# Side-chain swaps in a minibinder against a Chloroflexota transcriptional repressor

The target is a transcriptional repressor from Chloroflexota, or possibly one domain of it.

Target sequence: MTCTPTHLASQIQEHGFRLTRQRLAILNILYDSGGHLTPTEVFQRLHVLLPGVTEPTVYRNLDFLRQHGFIHATSTPSGRLEYQIVTHSHHHLTCKICGATIEFEDEHLQPLFARLEEMTGYHLSEHHVTFMGFCPQCKSKGE

Starting binder sequence: PPPLSAAEREAVDREALFIILTVPDFKVVRERVRRLFERNGIPFSEALRLIDQIERDEAEAAAAA

In silico complex, binder last:
Amino acid sequence: MTCTPTHLASQIQEHGFRLTRQRLAILNILYDSGGHLTPTEVFQRLHVLLPGVTEPTVYRNLDFLRQHGFIHATSTPSGRLEYQIVTHSHHHLTCKICGATIEFEDEHLQPLFARLEEMTGYHLSEHHVTFMGFCPQCKSKGE
Amino acid sequence: PPPLSAAEREAVDREALFIILTVPDFKVVRERVRRLFERNGIPFSEALRLIDQIERDEAEAAAAA
């Protein structure tokens, strides 16, 4: 299923959260980008649409949308956060011992998802999976 | 007229979103989105509920500030 701004708006309303023009505009900006944007990039684009918006309000709305699962945050190598619509599924592998986490793309799980669809008849449209395991440095400890 | 393609429907939805996001007066928003949907054969009732809810939510957010 597509994760269009209107679909995400409906999901926000179904969860009982307020849907403001700022939240809708942020979702639309992230959707149109097709990728990852920093808060400054989001603010710059949002300011064109809503000239009265402030940067602190943008940060608060991004954090709200992230907290409730509508967008995902990732760290850049420089340590800055980038945000994207959850429609780009990123999966995690976390070490149970040291907490080290890596991300991997949905394509690595596609054979599993395809098999599950064959077995169940369900259509798997969007998901975020976290695997718990042991990193290479810790794996001898957790066997 | 023939049914909208997926691309045509997305273009209509994007224009509606632009109106919703940029036009301050919700009366004008409703009028413009209504005309847009009607000329494309889309029931306006789909947009009306969303527009009304955004208006209510913005009024509540303004009162809380």

All structures and effects on binding described here are computed predictions, not measurements.

## Candidate 1

Problem: The starting design is the first baseline. What does L17→R, in binder helix 1, do to it?

Solution: It ranks far worse. Binder L17 lies against target P5 and L24, and with arginine there is no reliable docking position. Trading a compact hydrophobic side chain for a long, charged one seems disruptive in this sequence.

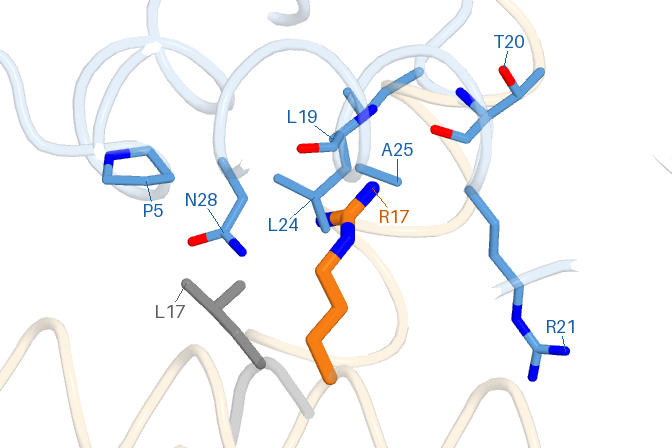
L17→R overlaid on the baseline pose, with the old side chain gray, the new one orange and target residues, including P5, L24 and N28, blue. Each close-up shows one of several predicted models, with close polar atoms joined by dashes; only those that persist from model to model count as bonds in the text.

## Candidate 2

Problem: How does I20→D, also in helix 1, affect the binder?

Solution: Predicted binding is greatly reduced. Binder I20 hydrogen-bonds through its backbone to target R21, whereas the variant cannot be placed with confidence. Aspartate has the same backbone atoms, so the cause may be lost hydrophobic bulk or a less stable helix.

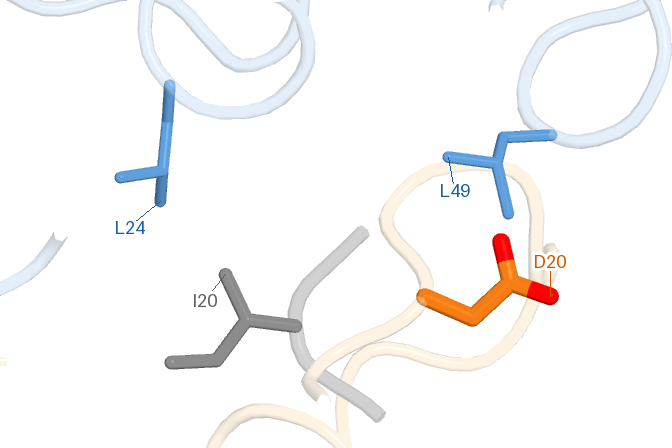
I20→D overlaid on the baseline pose, with target L24 and L49.

## Candidate 3

Problem: What follows from V29→I + Q53→A, in binder helices 2 and 3?

Solution: The candidate ranks about the same, and the baseline stays. Binder V29 only grazes target R21, and I29 has no consistent partner. A53 rests on target Q13 as glutamine does. Elsewhere, binder L50 meets target L19 and binder E58 gains a salt bridge to target R21, without net benefit.

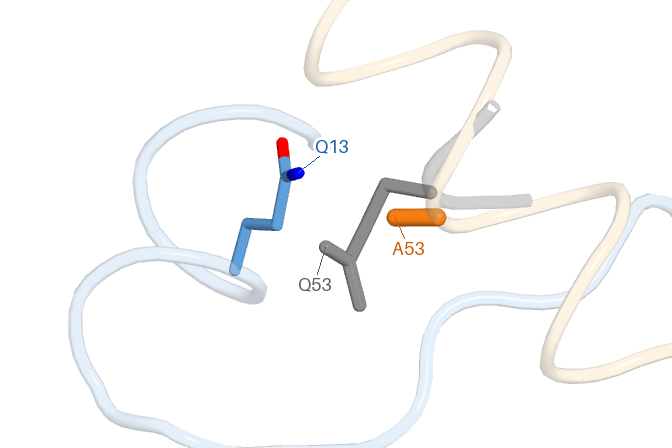
Q53→A beside target Q13.

## Candidate 4

Problem: I20→G + L21→A shrinks neighboring side chains in binder helix 1. How does the pair rank?

Solution: It ranks worse, and its placement is uncertain. In the baseline, binder L21 covers target R21, L24 and A25, while the I20 backbone bonds to target R21. Alanine offers less hydrophobic surface and glycine can loosen a helix, so either swap could be responsible.

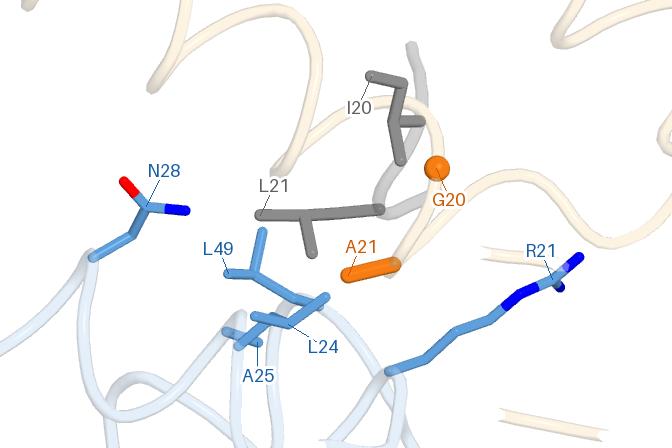
I20→G + L21→A, with target R21, L24 and A25.

## Candidate 5

Problem: What is the effect of V28→E + I54→V, in binder helices 2 and 3?

Solution: Predicted binding is essentially unchanged, and neither swap is kept. Binder position 28 has no lasting target contact with either side chain, and V54 still reaches target L19. Binder R14 and R49 pick up target Y31 and Q13 respectively, while binder E58 leaves target T20. The smaller valine appears adequate in this setting.

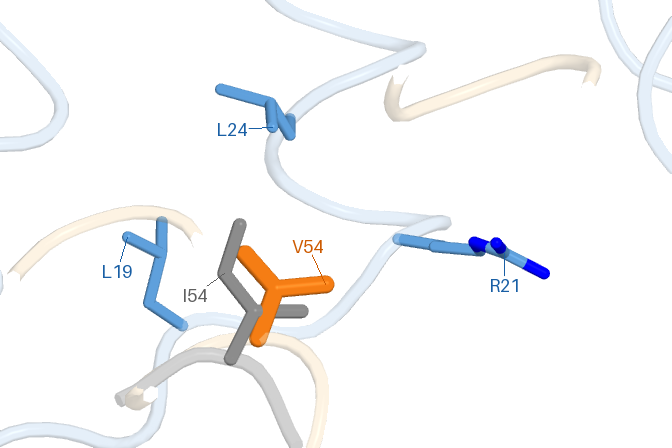
I54→V among target L19, R21 and L24.

## Candidate 6

Problem: Where does I20→Q, in binder helix 1, leave the design?

Solution: It ranks worse than the baseline. No dependable pose emerges, so the backbone bond to target R21 cannot be assessed. Glutamine is uncharged and comfortable in helices, which suggests that isoleucine's hydrophobic shape itself matters here.

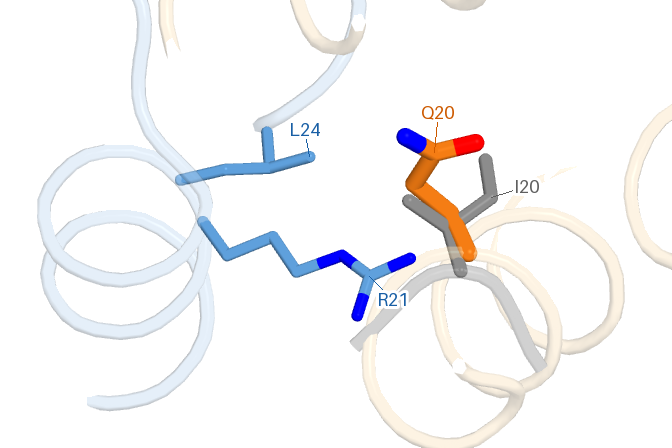
I20→Q near target R21 and L24.

## Candidate 7

Problem: How does the binder respond to L21→E + F26→L, in helices 1 and 2?

Solution: Predicted binding is sharply reduced, and the docking becomes unreliable. Both original residues lean on target R21, and binder L21 also touches target L24 and A25. Burying a charge against that nonpolar patch is probably costly, but losing the aromatic ring may contribute too.

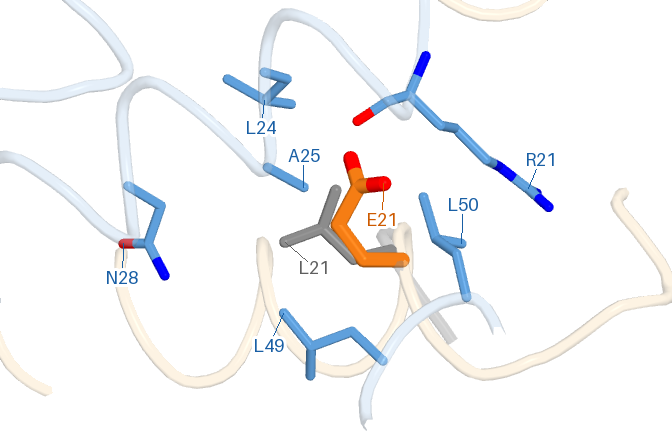
L21→E overlaid on the baseline pose, with target R21, L24, A25 and L50.

## Candidate 8

Problem: What happens with L17→M in binder helix 1?

Solution: The ranking is about level, so leucine stays. Methionine preserves the contacts with target P5 and L24 and extends to target N28. A flexible hydrophobic chain apparently substitutes well, though its extra reach brings no clear advantage.

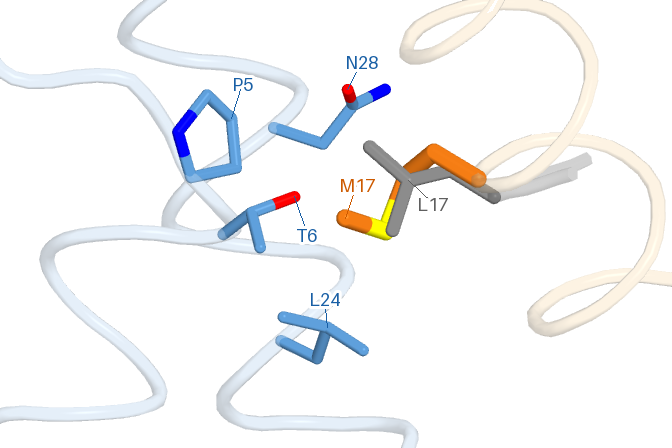
L17→M with target P5, T6, L24 and N28.

## Candidate 9

Problem: A64→S adds a hydroxyl near the end of binder helix 3. What is the result?

Solution: Predicted binding stays much the same, and the swap is dropped. Alanine and serine both merely brush target R18, so this position probably lies too far out for a small change to matter.

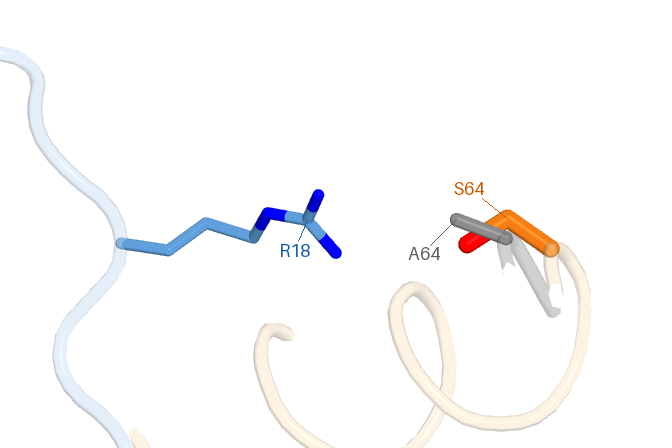
A64→S beside target R18.

## Candidate 10

Problem: How does E58→R, in binder helix 3, compare with the baseline?

Solution: It ranks far worse, with no trustworthy pose. Binder E58 sits against target T20 and R21 and hydrogen-bonds to the latter's backbone. Arginine cannot accept a hydrogen bond as a carboxylate does, and its positive charge is likely repelled by target R21.

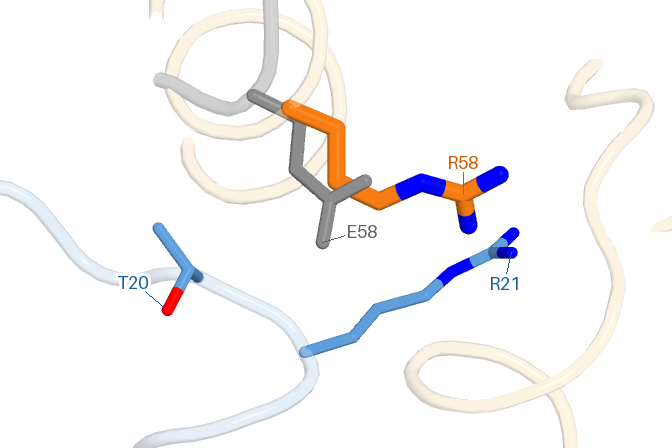
E58→R overlaid on the baseline pose, with target T20 and R21.

## Candidate 11

Problem: L21→I moves a side-chain branch in binder helix 1. How does it fare?

Solution: Predicted binding is improved, and this becomes the baseline. Binder I21 keeps target L24 and A25 but exchanges target R21 for L50. Branching nearer the backbone may fit this leucine-rich patch more closely. Elsewhere, binder Q53 gains a hydrogen bond to target Q13, and binder D57 loses its packing against target L19.

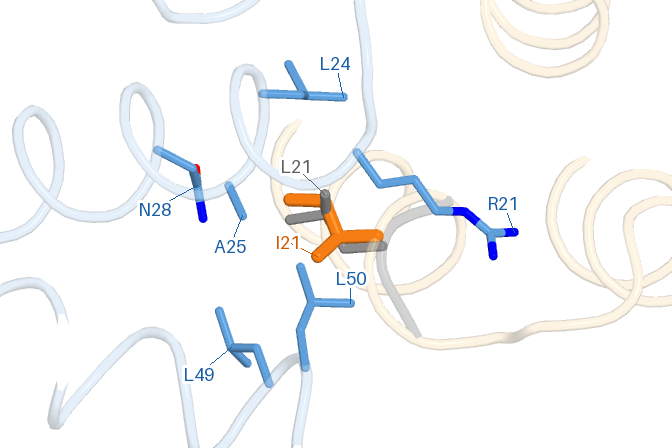
L21→I among target R21, L24, A25 and L50.

## Candidate 12

Problem: With I21 in place, what does E58→D do in binder helix 3?

Solution: The candidate ranks better and is carried forward. Binder D58 gives up target T20 but still touches target R21 and bonds to its backbone, now adding a salt bridge to its side chain. Binder D57 also regains its packing against target L19. The shorter acid plausibly holds its charge in a more useful place.

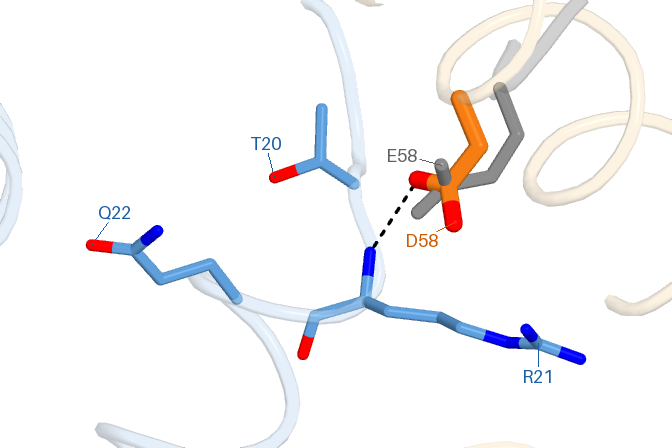
E58→D with target T20, R21 and Q22.

## Candidate 13

Problem: D57→L makes the adjacent position in binder helix 3 hydrophobic. Does the ranking move?

Solution: It holds roughly steady, and D57 is retained. Leucine loses the hydrogen bond to the target L19 backbone but lies along target R18, L19 and T20. Binder D13 and L17 gain contacts near the target's N-terminus, while binder I20, Q53 and I54 lose interactions with target R21, Q13 and L19 respectively. These changes may cancel.

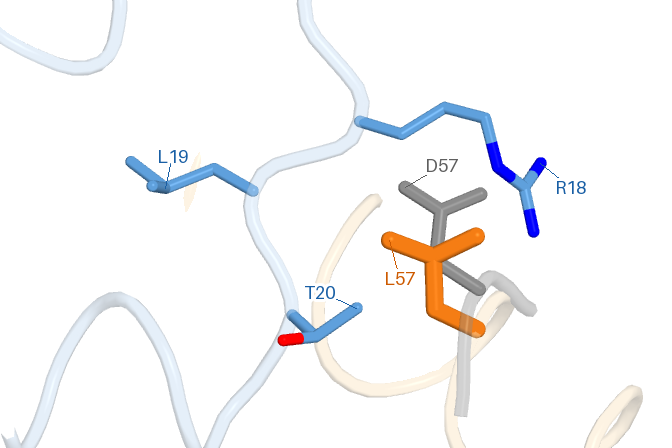
D57→L alongside target R18, L19 and T20.

## Candidate 14

Problem: What comes of T22→V + A61→V, in binder helices 1 and 3?

Solution: Predicted binding is about unchanged, leaving the baseline as it is. Binder V22 touches target L49 just as threonine does, consistent with their similar shapes. Binder A61 skims target R18, and V61 skims R18 and T20, apparently burying little more surface.

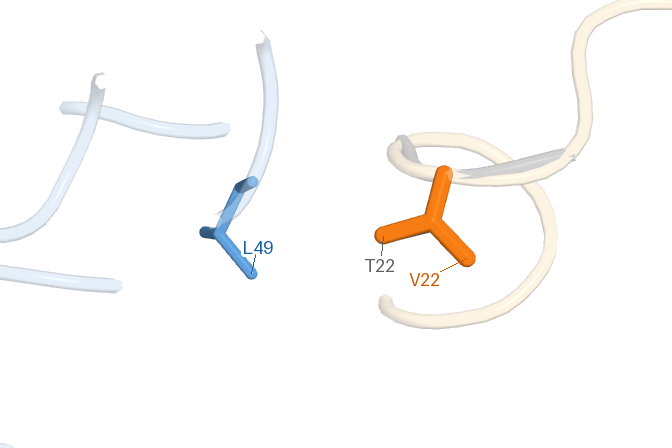
T22→V beside target L49.

## Candidate 15

Problem: How does L17→R + Q53→T, in binder helices 1 and 3, rank against the baseline carrying I21 and D58?

Solution: It ranks far better, and both swaps join the baseline. Binder R17 keeps target P5, leaves L24 and hydrogen-bonds to target T6 and N28. T53 preserves glutamine's packing and hydrogen bond with target Q13. The binder R49 backbone now also bonds to that Q13, and binder I54 reaches target L24, although binder E10 loses a hydrogen bond to target Y31.

The same arginine ranks far worse in candidate 1. Its value evidently depends on context: T53, I21 or D58 may allow a pose in which it finds polar partners. Neither new swap can be credited alone.

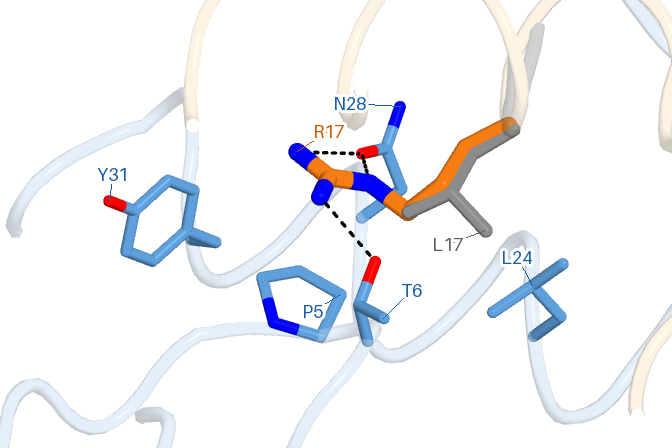
L17→R with target P5, T6, L24 and N28.

## Candidate 16

Problem: What does I54→V, in binder helix 3, do on this baseline?

Solution: Predicted binding is greatly reduced. Valine keeps target L19 and R21 but falls short of L24, and the binder shifts. Binder R17 loses its bond to target T6, I21 its contact with target L49, and R49 its backbone bond to target Q13. Since valine is tolerated in candidate 5, the present arrangement seems to depend more on isoleucine's reach.

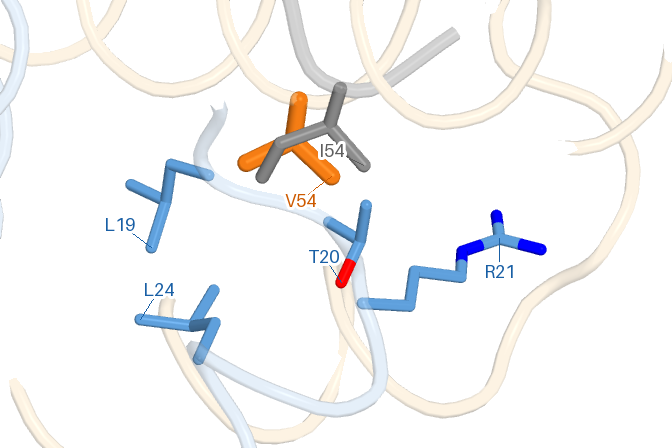
I54→V with target L19, T20, R21 and L24.

## Candidate 17

Problem: E10→D shortens an acid in binder helix 1. What is the outcome?

Solution: The design ranks far worse. Binder E10 rests against target T4 and Y31, and aspartate replaces that packing with a hydrogen bond to Y31. The binder R49 backbone bond to target Q13 also disappears. Glutamate's length may be worth more here than the new bond.

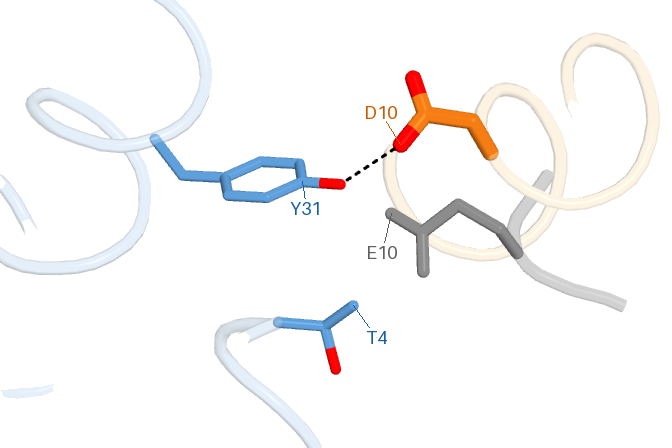
E10→D near target T4 and Y31.

## Candidate 18

Problem: How do R17→Y + E60→D, in binder helices 1 and 3, perform together?

Solution: Predicted binding is strongly reduced. Tyrosine still bonds to target T6 and lies against T6, L24 and N28, but gives up the P5 contact and the N28 hydrogen bond. Binder E60 hardly meets target R18, whereas the D60 backbone bonds to it. Binder I21 and I54 lose target N28 and L24 respectively, and binder R49 loses its backbone bond to target Q13. The rigid ring may displace its neighbors, though the two swaps cannot be separated.

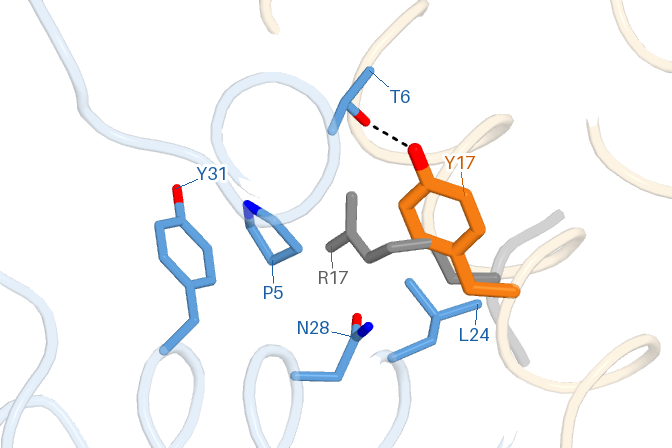
R17→Y among target P5, T6, L24 and N28.

## Candidate 19

Problem: R14→K keeps a positive charge in binder helix 1. How does it rank?

Solution: It ranks worse, so arginine remains. Binder R14 forms a salt bridge with target D32, which lysine scarcely reaches. Arginine's longer side chain and forked tip probably suit this gap better.

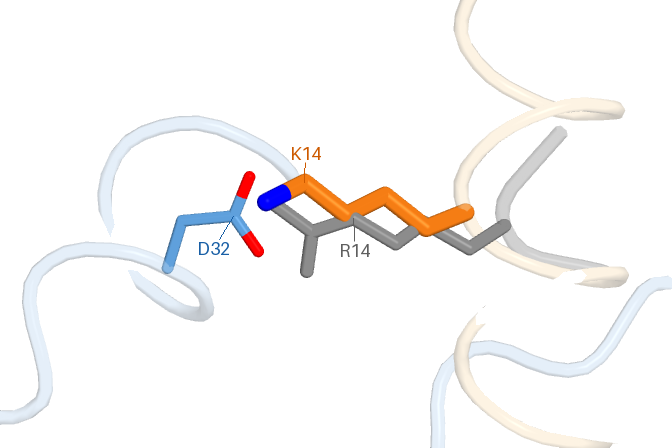
R14→K beside target D32.

## What the predictions favor

The best design overall is candidate 15, carrying L17→R + L21→I + Q53→T + E58→D. It ranks far better than the start, and its interface is predicted with confidence.

Final binder sequence: PPPLSAAEREAVDREARFIIITVPDFKVVRERVRRLFERNGIPFSEALRLIDTIERDDAEAAAAA

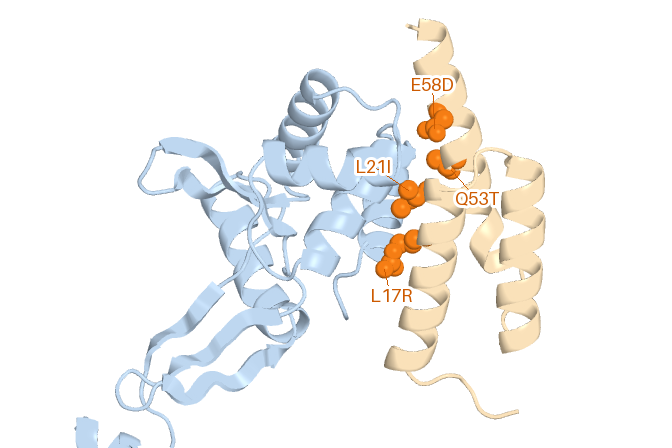
The final complex, with the target pale blue, the binder pale orange and side chains that differ from the start as orange spheres.

The predictions favor a hydrophobic center around target L24, supplied by isoleucines at binder positions 20, 21 and 54. I21 extends to target A25, L49 and L50, and I54 to target L19. Beside this center, target R21 is held by binder F26, the backbones of binder I20, V23 and P24, and an acid at position 58, preferably aspartate.

Along helix 1, long polar side chains are favored: E10 against target T4 and Y31, R14 paired with target D32, and R17 bonded to target T6 and N28. That last preference appears only alongside binder I21, T53 and D58. On helix 3, R49 and T53 engage target Q13, while positions 57, 61 and 64 tolerate the swaps tried.

The predictions argue against polar residues at binder position 20, a positive charge at 58 and, less certainly, a small or charged residue at 21. In the final arrangement, they also disfavor shortening binder E10, R14 or I54, even when the chemistry stays the same.